The target is a bacterial YCII-related domain-containing protein.

Target sequence: MANYVLIYNDGKLPKTDAENEVIMAAWVKWFGDIGAALIDAGNPFGKSTAVATDGTVQAGAPSGLTGYTILSADSLDAATAWAKNCPHLSSGGIVEVYETLQVM

Starting nanobody binder, numbered sequentially like the target: EVQLVESGGGLVQPGGSLTLSCAASGFTDGIIYLAWYRQAPGKKRELVAGIIFGRIKYYADSVKGRFTISRDNAKNSVYLQMNSLRAEDTAVYYCAALEKNRDGSNFFKFYWGQGTLVTVSS

All structures and binding effects here are computed and would need experiments to confirm them.

## Mutant 1: F107W

The binder's F107, in CDR3, grazes target G42 and N43. After F107W, does the binder attach better?

Result: No, it is predicted to attach about as before. W107 rests against target N43 and P44 and makes a backbone hydrogen bond to N43, with no evident gain. The start remains the running best.

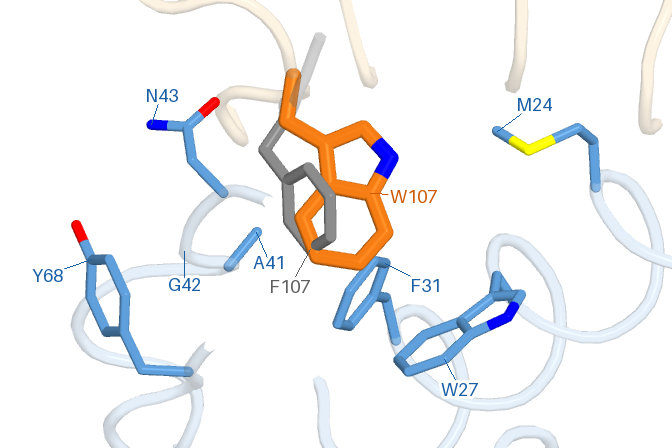
F107W is shown near target W27, G42 and N43, with the old side chain gray, the new one orange and target residues blue. Only one of the repeated predictions is pictured each time, with dashes for its possible hydrogen bonds; a bond that most other predictions lack is treated as absent in the text.

## Mutant 2: F53I

The binder's F53, in CDR2, lies against the target's helical residues E21, M24 and A25. What does F53I do to binding?

Result: It greatly impairs predicted binding, and the binder cannot be placed reliably. Isoleucine is also hydrophobic, so the ring's shape or reach probably matters.

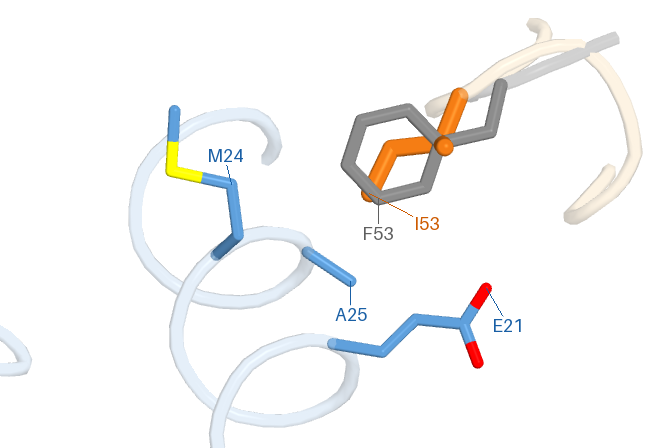
F53I is shown beside target E21, M24 and A25.

## Mutant 3: F53V

F53V replaces the same binder ring, against target E21, M24 and A25, with valine. Is this a downgrade from the running best?

Result: Yes, a large predicted downgrade, with no dependable bound structure. A short, branched side chain probably cannot cover this stretch of helix.

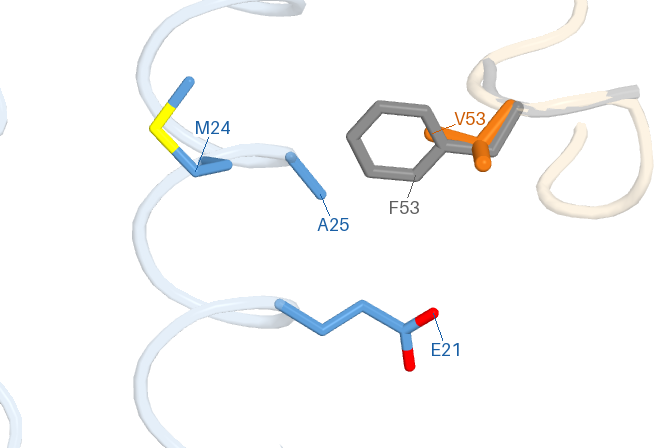
F53V is laid onto the earlier design's pose beside target E21, M24 and A25.

## Mutant 4: I52T/Y58H

In the binder's CDR2, I52 contacts target A25, V28 and K29, while Y58 meets K29. True or false: I52T/Y58H would outperform the running best in binding.

Result: False, it is predicted to fall far short, and its placement is uncertain. Both mutations reduce nonpolar surface, a plausible cause, but their effects cannot be separated.

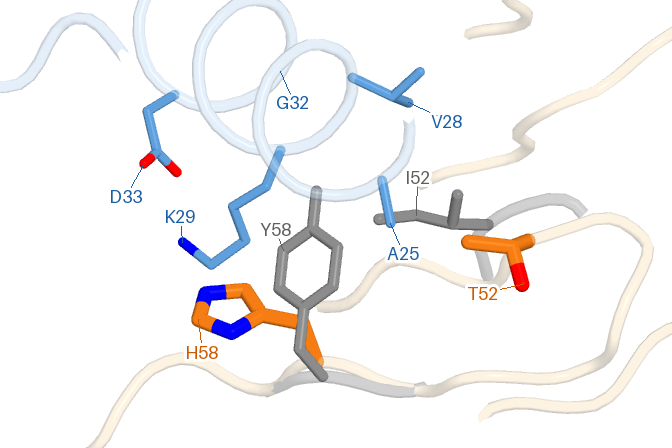
I52T/Y58H is laid onto the earlier design's pose near target A25, V28 and K29.

## Mutant 5: F53Q

F53Q puts a flexible amide where the binder's ring meets target E21, M24 and A25. Does the binder attach better?

Result: No, it is predicted to attach far less well, without a clear binding position. Glutamine has length but presumably lacks the broad nonpolar face this patch favors.

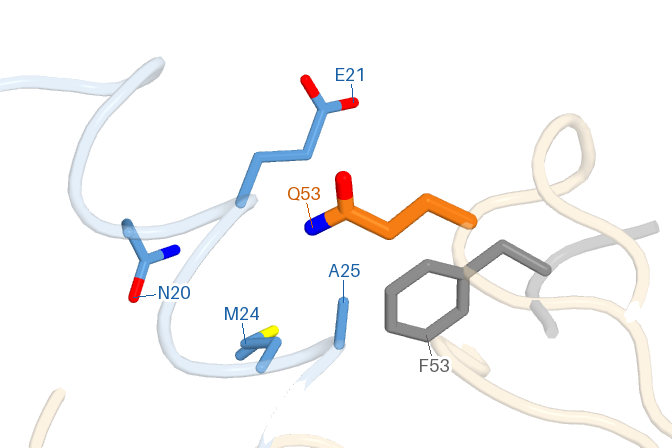
F53Q is shown with target N20, E21, M24 and A25.

## Mutant 6: L98Y

The binder's L98, in CDR3, touches target V28. Explain what L98Y does to binding.

Result: It severely impairs modelled binding. No trustworthy complex emerges, perhaps because there is too little room for tyrosine's ring and hydroxyl.

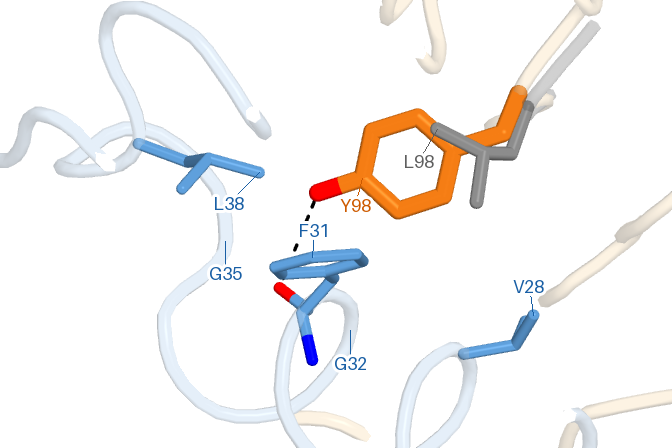
L98Y is shown near target V28, F31 and G32.

## Mutant 7: F108Q

The binder's F108, in CDR3, sits against target F31. Should F108Q be considered a downgrade?

Result: Yes, a steep one in the prediction, which leaves the bound arrangement unresolved. An amide is probably a poor substitute in a contact between aromatic rings.

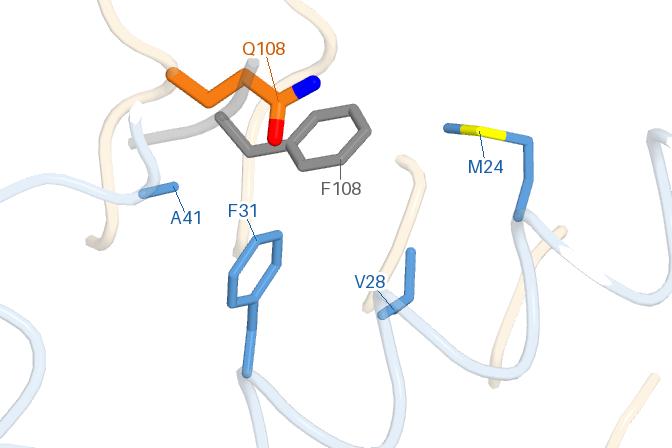
F108Q is laid onto the earlier design's pose near target M24, V28, F31 and A41.

## Mutant 8: F107L/F110N

In the binder's CDR3, F107 skims target G42 and N43, while F110 nestles against F31, G35 and L38. True or false: F107L/F110N would outperform the running best.

Result: False, it is expected to underperform badly and has no reliable placement. Putting asparagine on a hydrophobic patch is a plausible cause, though F107L may contribute.

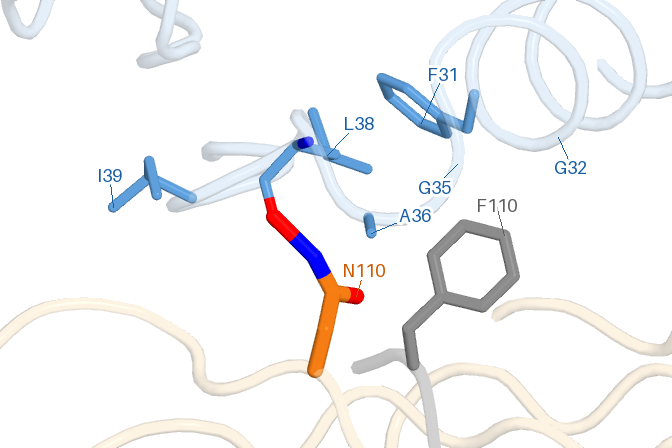
F110N is shown near target F31, G35 and L38.

## Mutant 9: D29S

The binder's D29, in CDR1, makes no lasting target contact. After D29S, does the binder attach better?

Result: No, predicted attachment is about as before. Serine also lacks a steady contact, suggesting that the charge here matters little.

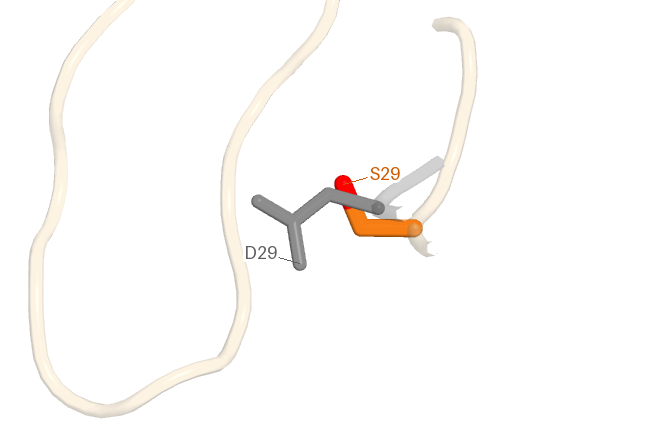
D29S is shown with no target residue close enough to draw.

## Mutant 10: F53N/N106D

The binder's F53 covers target E21, M24 and A25, and its CDR3 residue N106 brushes N43 and P44. What does F53N/N106D do to binding?

Result: It sharply impairs predicted binding, leaving the binder's position in doubt. The earlier F53 mutants suggest that losing the ring could suffice, so the effect of N106D is unknown.

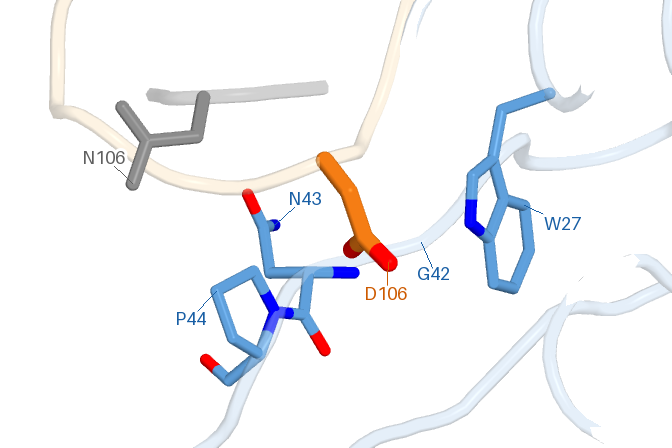
N106D is laid onto the earlier design's pose near target G42, N43 and P44.

## Mutant 11: N106S

N106S shortens the binder residue that lightly contacts target N43 and P44. Is it a downgrade from the running best?

Result: No, essentially a lateral move in predicted binding. S106 hydrogen-bonds to target N43, possibly just replacing a bond to water. The running best is still the start.

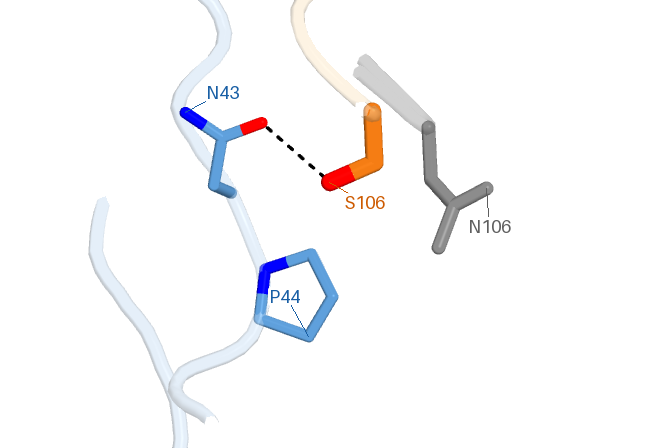
N106S is shown beside target N43 and P44.

## Mutant 12: I32V

The binder's I32, in CDR1, makes only glancing contact with target V28. True or false: I32V would outperform the running best.

Result: True, it is predicted to outperform it. Although smaller, V32 sits more fully against target V28, perhaps because the loop can settle closer. I32V is carried forward.

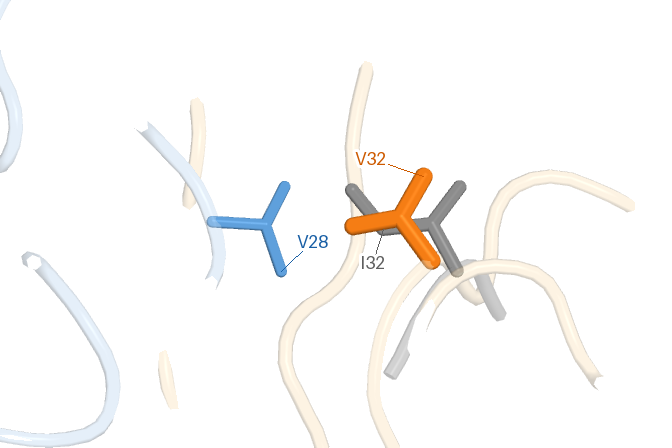
I32V is shown beside target V28.

## Mutant 13: N106S/F107W

In the running best, N106 grazes target G42 and N43, and F107 just reaches N43. After N106S/F107W, does the binder attach better?

Result: Yes, it is predicted to attach far better. S106 hydrogen-bonds to target D40 and the backbone of A41 and G42. W107 lies against target M24, W27 and F31, pairs backbone to backbone with G42, and makes a backbone hydrogen bond to N43.

Neither mutation helps alone in the starting design, so they may cooperate, with the small serine letting the loop seat the large indole. V32 is now present too and could play a part. Both mutations are carried forward.

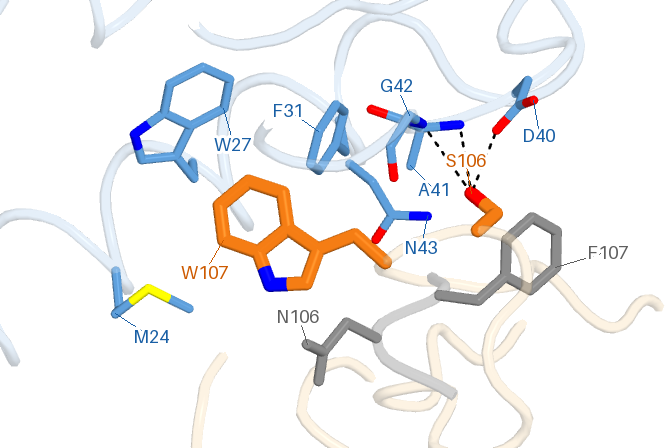
N106S/F107W is shown with target M24, W27, F31 and D40 through N43.

## Mutant 14: F53W

The binder's F53 now contacts target M24, A25 and V28. Explain what F53W does to binding.

Result: It impairs predicted binding. W53 touches target E21, M24 and A25 but not V28. Elsewhere, binder I52 loses target A25, and binder W107 loses its hydrogen bond to target N43. The larger ring may nudge the interface out of alignment, and F53 stays.

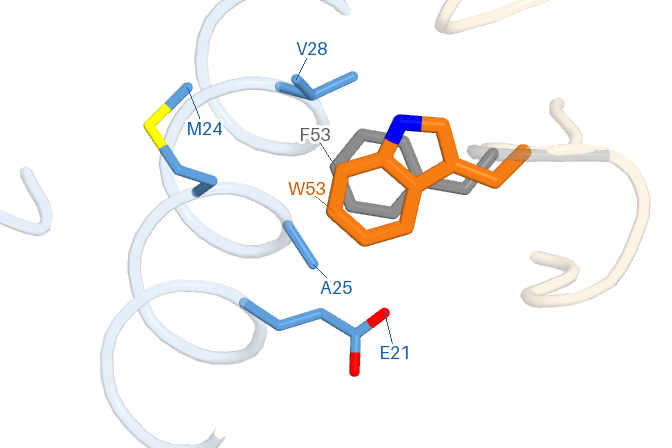
F53W is shown with target E21, M24, A25 and V28.

## Mutant 15: Y33L

The binder's Y33, in CDR1, rests on target V28 and G32. Should Y33L be considered a downgrade?

Result: No, it is a predicted upgrade. L33 only brushes those residues, and binder F108 loses contact with target M24, so the contacts do not explain the gain. Y33L joins the running best.

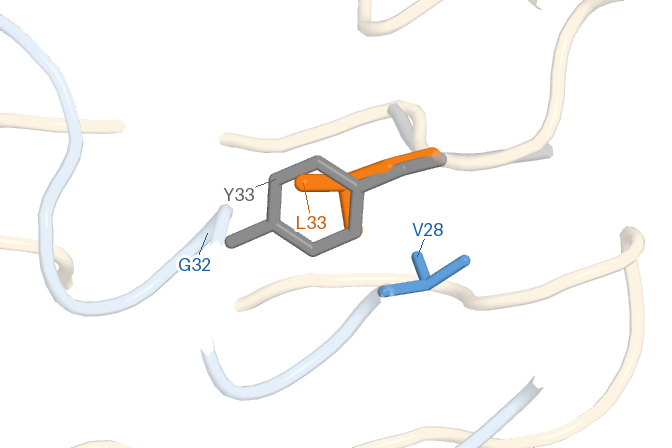
Y33L is shown beside target V28 and G32.

## Mutant 16: L98Y

In the current running best, L98 lies against target F31. True or false: L98Y would improve binding in this setting.

Result: False, it is predicted to underperform by a wide margin, with no settled binding position. The same outcome in two backgrounds supports the idea of a space too tight for tyrosine. L98 stays.

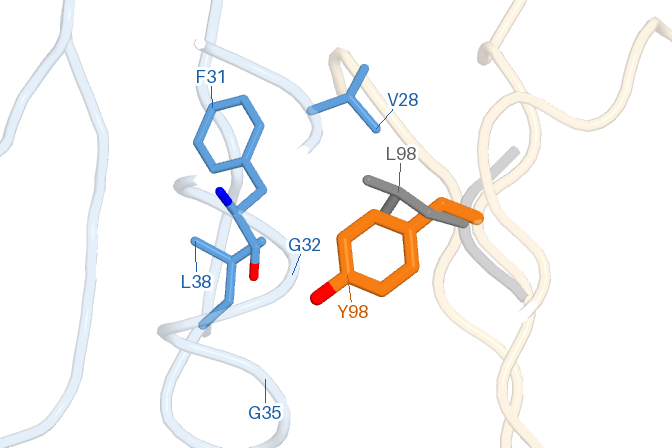
L98Y is laid onto the earlier design's pose near target V28, F31 and G32.

## Mutant 17: W107F

The binder's W107 contacts target M24, W27 and F31 and makes backbone hydrogen bonds with G42 and N43. After W107F, does the binder attach better?

Result: No, it is predicted to attach less well. F107 keeps the M24 contact and G42 bond but loses target W27, F31 and N43. This reversal isolates a contribution from tryptophan, whose larger surface probably spans the patch better. W107 stays.

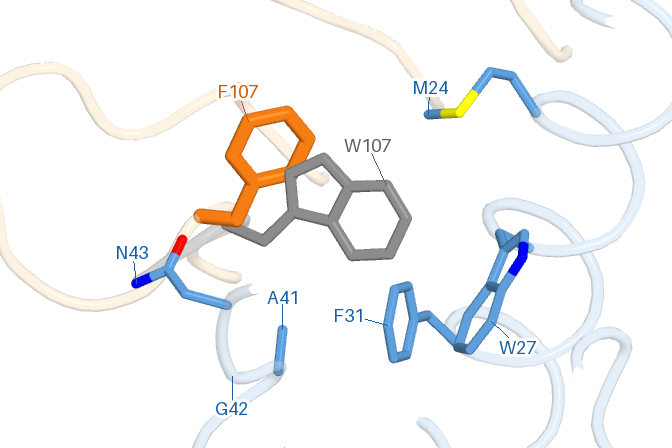
W107F is shown with target M24, W27, F31, G42 and N43.

## What the predictions favor

The best design overall carries I32V/Y33L/N106S/F107W and is predicted to bind far better than the start, with a confidently modelled interface.

Final sequence: EVQLVESGGGLVQPGGSLTLSCAASGFTDGIVLLAWYRQAPGKKRELVAGIIFGRIKYYADSVKGRFTISRDNAKNSVYLQMNSLRAEDTAVYYCAALEKNRDGSSWFKFYWGQGTLVTVSS

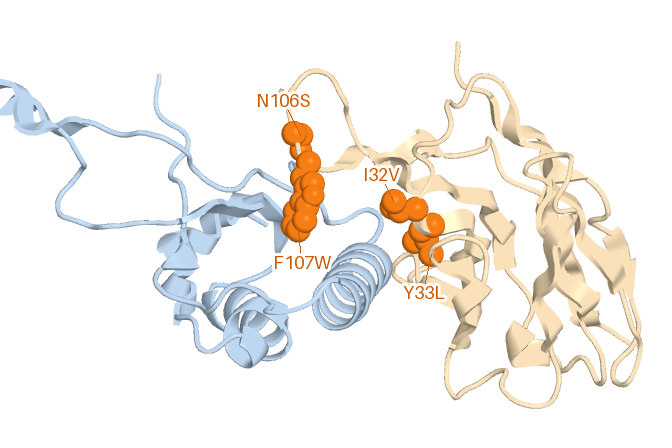
The final complex shows the target in pale blue and the binder in pale orange, with side chains that differ from the start as orange spheres.

The predictions favor a closely fitted hydrophobic surface over the target's helical M24, A25, W27, V28 and F31. On the binder, this means phenylalanine at 53 and 108, tryptophan at 107, and modest aliphatic side chains at V32, L33 and L98. Binder I52, Y58 and F110 also appear worth keeping, although they are changed only in double mutants.

Along the target's D40 to N43 loop, the favored partner is a small, hydrogen-bonding serine at binder position 106, together with W107. The model also shows salt bridges from binder R55 to target E21 and from binder K44 to target D74, plus framework contacts through Y37, R45 and W112, none tested by mutation.

The predictions disfavor aliphatic, polar or larger replacements for binder F53, tyrosine at 98, and polar substitutions within the hydrophobic contact surface.